The target is the flagellar protein FliT from Clostridium beijerinckii. Its binding site is largely helical, with hydrophobic side chains set among charged ones.

Target sequence: MELYEYLDNYKEMTLQLISKVNEDNDINELLDQRAKILDEIKKINFYKEEINENKEVISIFELDKKLEILLKKKKAEVKKQIDIIRKNREARKKYNGINGNLKIFSAKG

Starting 64-residue minibinder: PPFSDFLRFFLSYANKDSADLLAGLLNGEIDDDDIEDLIDEAVDAIIDPMEEFVEPFSDAIGSS

The two are predicted to dock like this:
């Protein structure tokens, strides 16, 4: 497979990733496929003359940047979810201690 | 739907035992900081190869 075919596949996968992340869809398989393509590209010794002023490569950079921004936004959302989970867990620990003491203190039934 | 869709995704991307990690997070059996580190690592694992890939092309594209 030629370098440009790998780049075209990488571009298409990145476009699909952006779409799927925006829709909150599972992207696991697509990421695996894209990672394999990236590994193949890394094995290719390409010359700067072959890619100089390549519009497809420029387009890939722009799409990768868009995906990065989107993923960082999703990361921030997930960290907020973890904060909520932590606060709920700490509240449960505090409640369980109080609930246990209240049962002992209220042992009239 | 549960707010865990991308949480579950990021954990599964970082570690194939994502269901166990999520359960441990909910029960407090896993340190929250460790979970956040796994999420950071998952996002970096997606982004870093893109940046590493860009560097050689930047020289070829740019008139640096």
């Amino acid at each position: 497979m030629e370098l440009y075919e790998y780049l075209d596949n990488y571009k298409e996968m990145t476009l699909q990733l952006i779409s799927k992340v925006n829709e909150d869809n599972d992207i696991n398989e697509l990421l695996d496929q894209r990672a394999k393509i990236l590994d193949e590209i890394k094995k290719i010794n390409f010359y700067k003359e072959e890619i100089n002023e390549n519009k497809e490569v420029i387009s890939i950079f722009e799409l990768d940047k868009k995906l990065e921004i989107l993923l960082k936004k999703k990361k921030a959302e997930v960290k907020k979810q973890i904060d909520i989970i932590r606060k709920n867990r700490e509240a449960r620990k505090k409640y369980n201690g109080i609930n246990g003491n209240l049962k002992i203190f209220s042992a009239k039934g | 739907p549960p707010f865990s869709d991308f949480l579950r995704f990021f954990l599964s991307y970082a570690n194939k035992d994502s269901a166990d990690l999520l359960a441990g997070l909910l029960n407090g059996e896993i340190d929250d900081d460790d979970i956040e580190d796994l999420i950071d690592e998952a996002v970096d694992a997606i982004i870093d190869p893109m940046e590493e890939f860009v560097e050689p092309f930047s020289d070829a594209i740019g008139s640096s």

All structures and binding changes here are computed predictions, with no measurements to confirm them. Each step makes substitutions in the binder and is compared with the template, the best design so far.

## Step 1: Position 9

What does Phe9His do in helix 1?

Result: A predicted gain, which makes this the template. Phe9 packs against target Ile27, Asn28 and Leu31. His9 instead lies against the target's Asn25 and Asp26 and hydrogen-bonds to the backbone of Asp24 and Asp26. A polar ring probably suits this loop's exposed backbone.

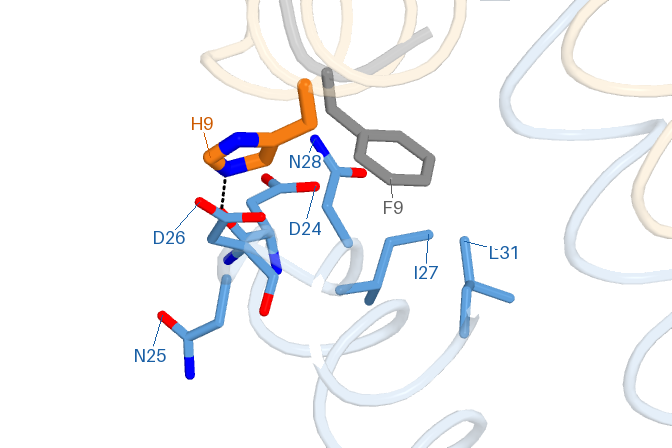
Phe9His near target Asp24, Asn25 and Asp26, with the old side chain gray, the new one orange and target residues blue. Dashes in these pictures mark polar contacts in a single prediction; only those that persist from model to model count as bonds in the text.

## Step 2: Positions 26 and 60

How does Leu26Arg/Ala60Val fare?

Result: Predicted affinity decreases. In helix 2, Arg26 trades leucine's packing on target Ile85 for a backbone hydrogen bond to target Arg92. Val60, in helix 4, adds packing on target Ile51. Binder Phe10 also loses contacts, and the cause remains unresolved.

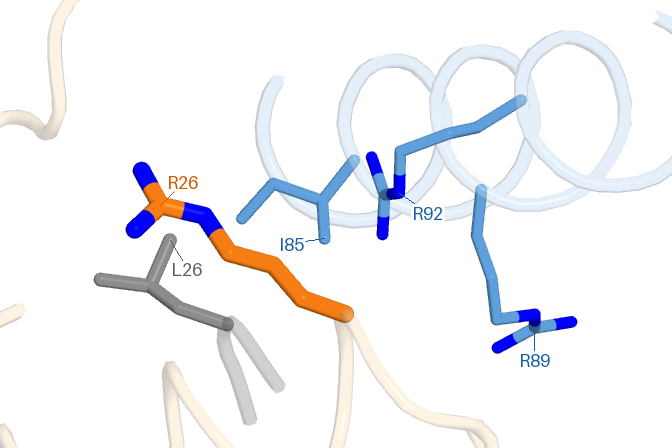
Leu26Arg with target Ile85, Arg89 and Arg92.

## Step 3: Positions 25 and 28

What follows from Leu25Phe/Gly28Asp?

Result: The pair is predicted to be deleterious. Phe25 keeps leucine's contacts with target Ile82, Ile85 and Arg89, while loop residue Asp28 adds a salt bridge to target Lys93. These contacts do not explain the loss.

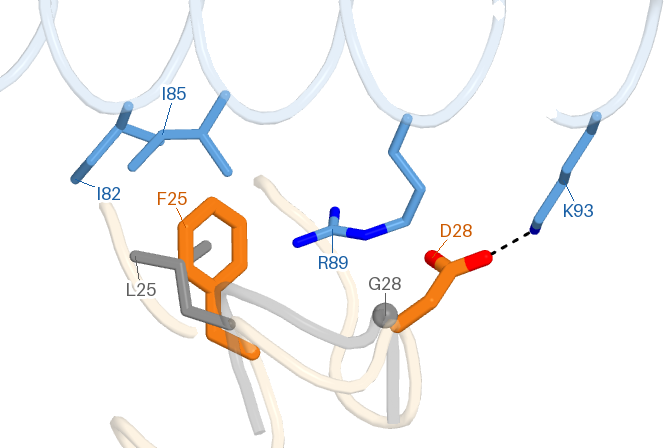
Leu25Phe/Gly28Asp with target Ile82, Ile85, Arg89 and Lys93.

## Step 4: Positions 10 and 36

What is the effect of Phe10Trp/Glu36Tyr?

Result: A predicted loss. Trp10 reaches target Val21 but leaves Lys75, while Tyr36, in helix 3, keeps glutamate's partners, target Lys79 and Ile82. Binder residues 6, 7 and 9 each lose a contact, so the larger indole may unsettle helix 1.

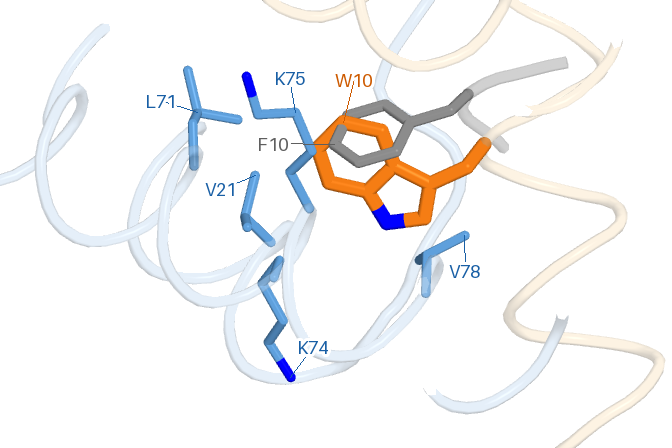
Phe10Trp with target Val21, Leu71, Lys74, Lys75 and Val78.

## Step 5: Positions 6 and 50

How does Phe6Tyr/Met50Leu compare?

Result: Predicted affinity falls. Tyr6 loses phenylalanine's packing on target Val21 and Ile27, perhaps because its hydroxyl suits them poorly. In helix 3, Leu50 loses methionine's contacts with target Leu67 and Glu68. Either could be responsible.

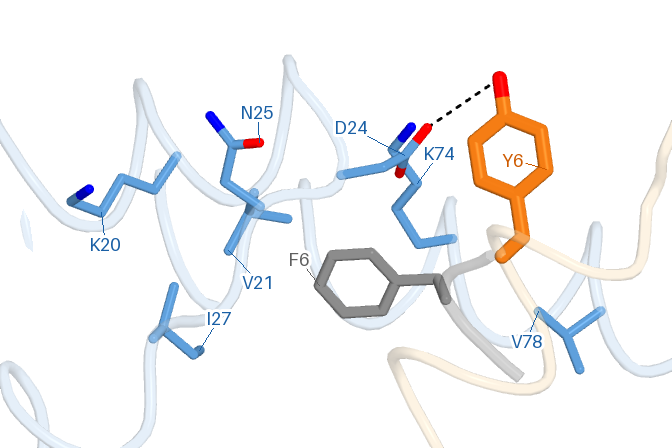
Phe6Tyr with target Val21, Asp24, Ile27 and Lys74.

## Step 6: Positions 50 and 51

What happens with Met50Leu/Glu51Lys?

Result: The combination gives a predicted loss. Lys51 turns a like-charge approach to target Glu68 into a salt bridge. Leu50, however, reaches target Tyr10 while leaving Arg34, Leu67 and Glu68, which may outweigh the better charge pairing.

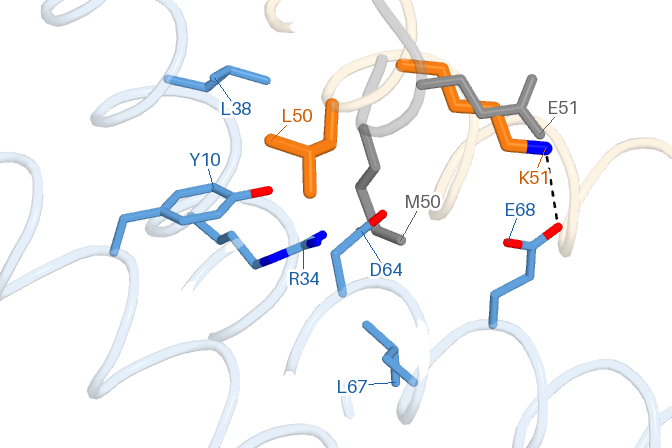
Met50Leu/Glu51Lys with target Tyr10, Arg34, Leu67 and Glu68.

## Step 7: Position 47

What does Ile47Asn do in helix 3?

Result: Predicted affinity decreases sharply. Ile47 packs against target Glu68 and Lys72, whereas Asn47 retains only Glu68. The carbon stems of these charged residues probably favor a hydrophobic partner over a short amide.

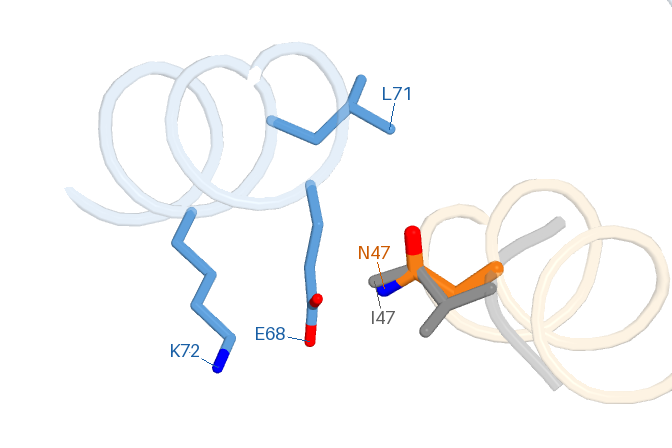
Ile47Asn with target Glu68, Leu71 and Lys72.

## Step 8: Positions 4 and 40

How does Ser4Ala/Asp40Tyr fare?

Result: A large predicted loss, with no reliable model of the complex. In the template, loop residue Ser4 makes a backbone hydrogen bond to target Gln81, and Asp40 in helix 3 forms salt bridges with target Lys75 and Lys79. Removing that charge is a plausible but unisolated cause.

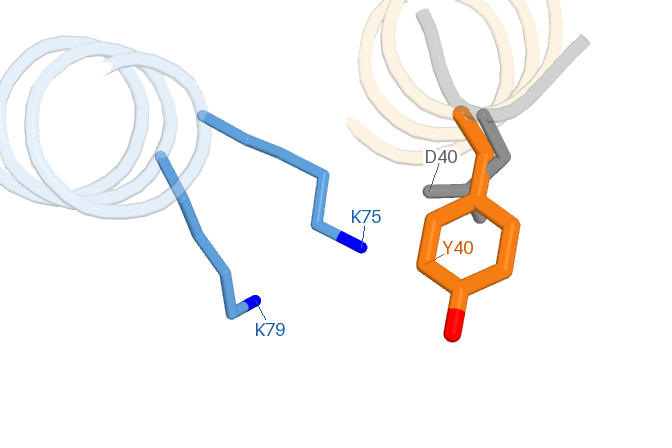
Asp40Tyr with target Lys75 and Lys79.

## Step 9: Positions 32 and 46

What comes of Asp32Tyr/Ile46Leu in helix 3?

Result: It is predicted to be deleterious. Tyr32 replaces aspartate's salt bridge to target Arg89 with a hydrogen bond and packing, while Leu46 keeps isoleucine's contacts with target Leu31 and Leu71. The missing charge may matter.

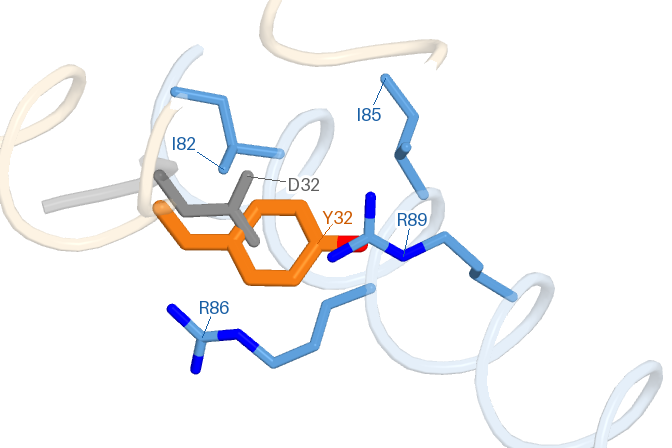
Asp32Tyr with target Ile82, Arg86 and Arg89.

## Step 10: Positions 6 and 32

What is the effect of Phe6Met/Asp32Glu?

Result: Predicted affinity increases, and both substitutions enter the template. Met6 retains phenylalanine's contacts with target Val21, Asp24, Ile27 and Lys74. The longer Glu32 keeps the salt bridge to target Arg89 and also packs against it, while binder Asp33 gains a bridge to target Arg86. Neither substitution can be credited alone.

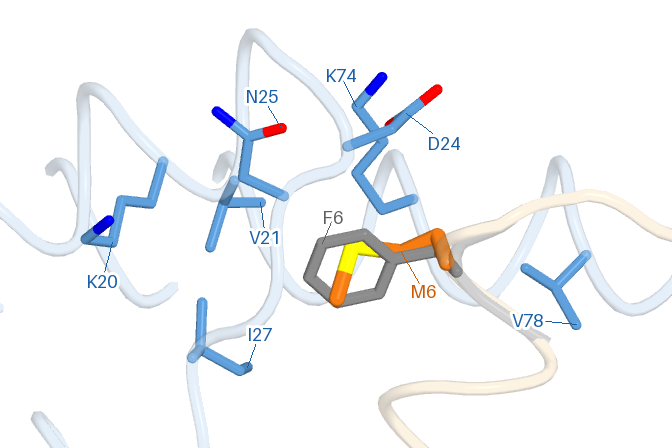
Phe6Met with target Val21, Asp24, Ile27 and Lys74.

## Step 11: Position 10

How does Phe10Asp compare?

Result: It is predicted to be strongly deleterious, and its placement on the target is uncertain. Phe10 packs against target Leu71, Lys74, Lys75 and Val78. Despite the lysines, this patch seems to need nonpolar bulk, which aspartate lacks.

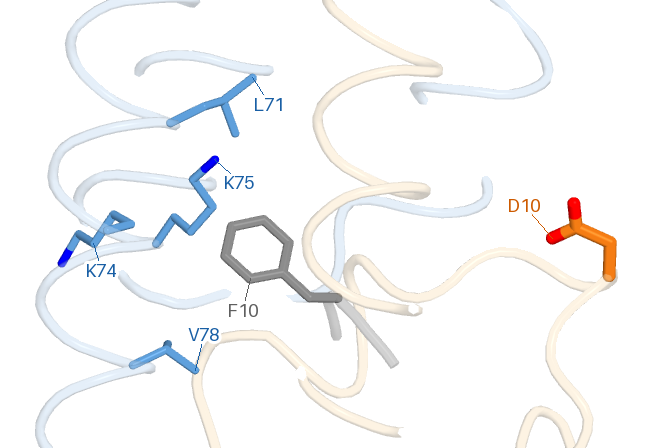
Phe10Asp laid onto the template's pose, with target Leu71, Lys74, Lys75 and Val78.

## Step 12: Positions 51 and 58

What follows from Glu51Asn/Ser58Ile?

Result: The pair is predicted to be neutral, so the template stays. Asn51 removes the like charge near target Glu68 but only grazes it. Position 58, in helix 4, makes no persistent contact in either form.

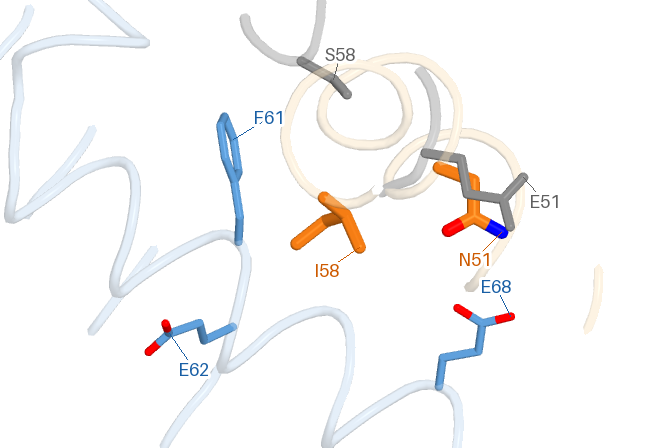
Glu51Asn/Ser58Ile with target Phe61, Glu62 and Glu68.

## Step 13: Positions 32 and 39

What does Glu32Lys/Ile39Glu do in helix 3?

Result: Predicted affinity drops steeply. Lys32 forms a salt bridge with target Asp83, but gives up the one with Arg89 and brings positive charge near Arg86. Glu39 loses isoleucine's packing on target Val78. Both mismatches could contribute.

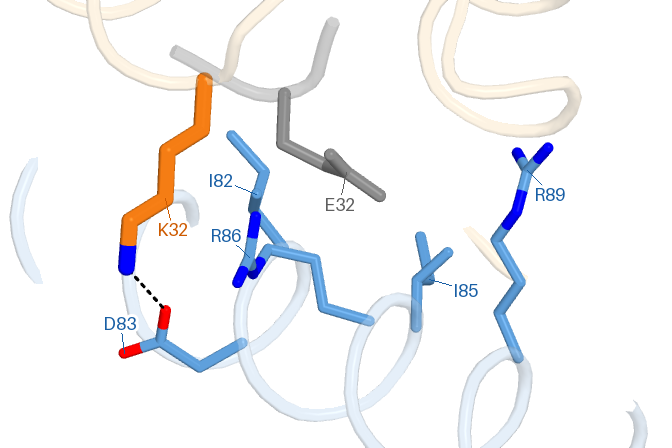
Glu32Lys with target Asp83, Arg86 and Arg89.

## Step 14: Positions 3 and 54

How does Phe3Tyr/Val54Gly fare?

Result: The pair is predicted to be beneficial and is carried forward. In the N-terminal loop, the ring shifts from target Ile85 to Gln81, and binder Pro2 takes up Ile85. In helix 3, Gly54 gives up most of valine's contact with target Phe61. The N-terminal rearrangement may help, though neither substitution is tested alone.

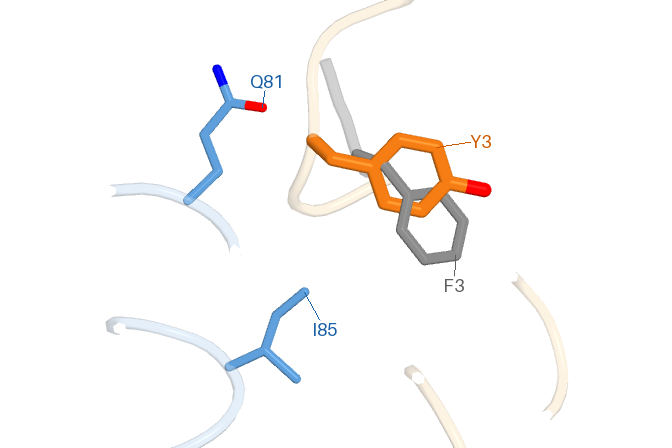
Phe3Tyr with target Gln81 and Ile85.

## Step 15: Positions 51 and 62

What happens with Glu51Asn/Gly62Leu?

Result: Predicted affinity is about unchanged, and the template stands. Asn51 again only brushes target Glu68, suggesting that glutamate's repulsion there costs little. Neither residue at 62, in helix 4, steadily engages the target.

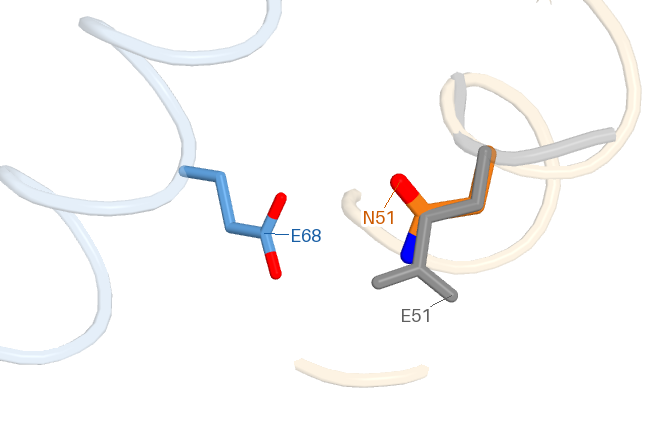
Glu51Asn with target Glu68.

## Step 16: Positions 47 and 56

What is the effect of Ile47Met/Pro56Ser?

Result: A neutral prediction, leaving the template as it is. Unlike asparagine, Met47 preserves packing on both target Glu68 and Lys72, consistent with a hydrophobic preference. Loop position 56 lacks stable contact before and after.

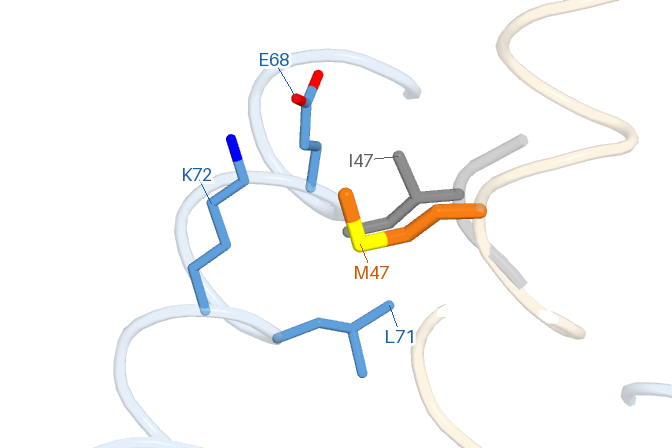
Ile47Met with target Glu68, Leu71 and Lys72.

## Step 17: Position 50

How does Met50Val compare?

Result: A predicted loss. Met50 spans target Arg34, Asp64, Leu67 and Glu68, but Val50 reaches only Asp64. Together with both leucine variants, this suggests that the site favors a long, unbranched chain.

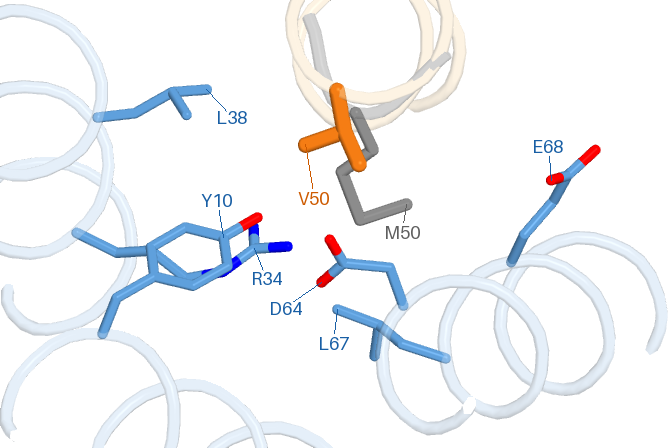
Met50Val with target Arg34, Asp64, Leu67 and Glu68.

## Step 18: Positions 35 and 56

What comes of Ile35Val/Pro56Ala?

Result: The pair is predicted to be neutral and is not kept. In helix 3, the smaller Val35 still packs against target Ile82, and position 56 again has no lasting contact.

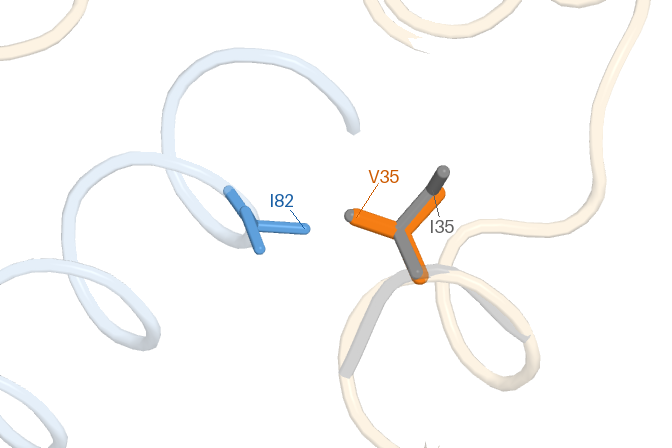
Ile35Val with target Ile82.

## Step 19: Position 35

What does Ile35Arg do?

Result: The predicted loss is large. Arg35 abandons target Ile82 and approaches the like-charged target Arg89, while binder Pro2, Tyr3 and Leu25 lose packing. A long cation probably disrupts this hydrophobic cluster.

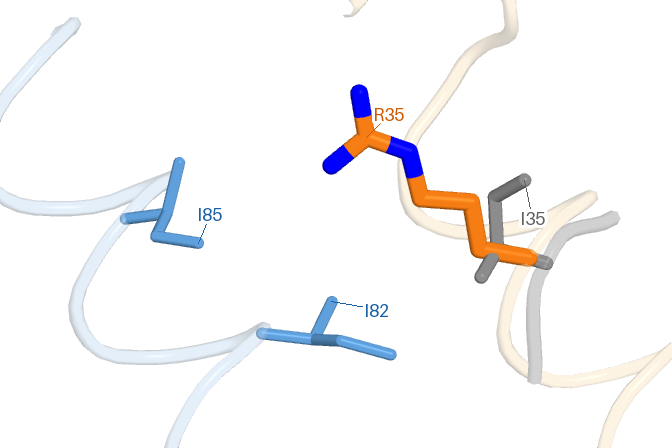
Ile35Arg with target Ile82 and Ile85.

## What the predictions favor

The best design comes from step 14 and carries Phe3Tyr/Phe6Met/Phe9His/Asp32Glu/Val54Gly. Its interface is confidently modelled, and its predicted affinity is far above that of the start.

Final sequence: PPYSDMLRHFLSYANKDSADLLAGLLNGEIDEDDIEDLIDEAVDAIIDPMEEFGEPFSDAIGSS

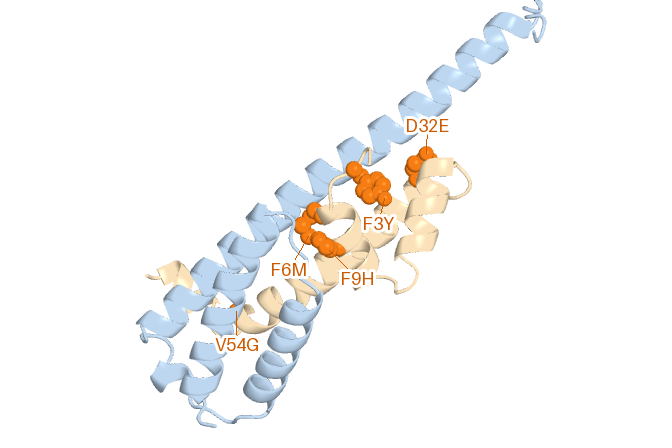
The final complex, with the target pale blue, the binder pale orange and side chains differing from the start as orange spheres.

The predictions favor nonpolar binder side chains along the target's helices: phenylalanine at 10, isoleucine or valine at 35, isoleucine or methionine at 47, and methionine at 50. Histidine at 9 suits the target's loop backbone. Paired substitutions give less certain support to methionine at 6, isoleucine at 39, and acids at 32 and 40 facing target Arg89, Lys75 and Lys79. Binder Phe53 and Phe57 extend the packing around target Phe61 but are untested.

Binder positions 56, 58 and 62 appear tolerant, and removing the charge at 51 brings no predicted gain. The predictions argue against charged or polar residues at 10, 35 and 47, shorter branched chains at 50, and positive charge near the target's Arg86 and Arg89.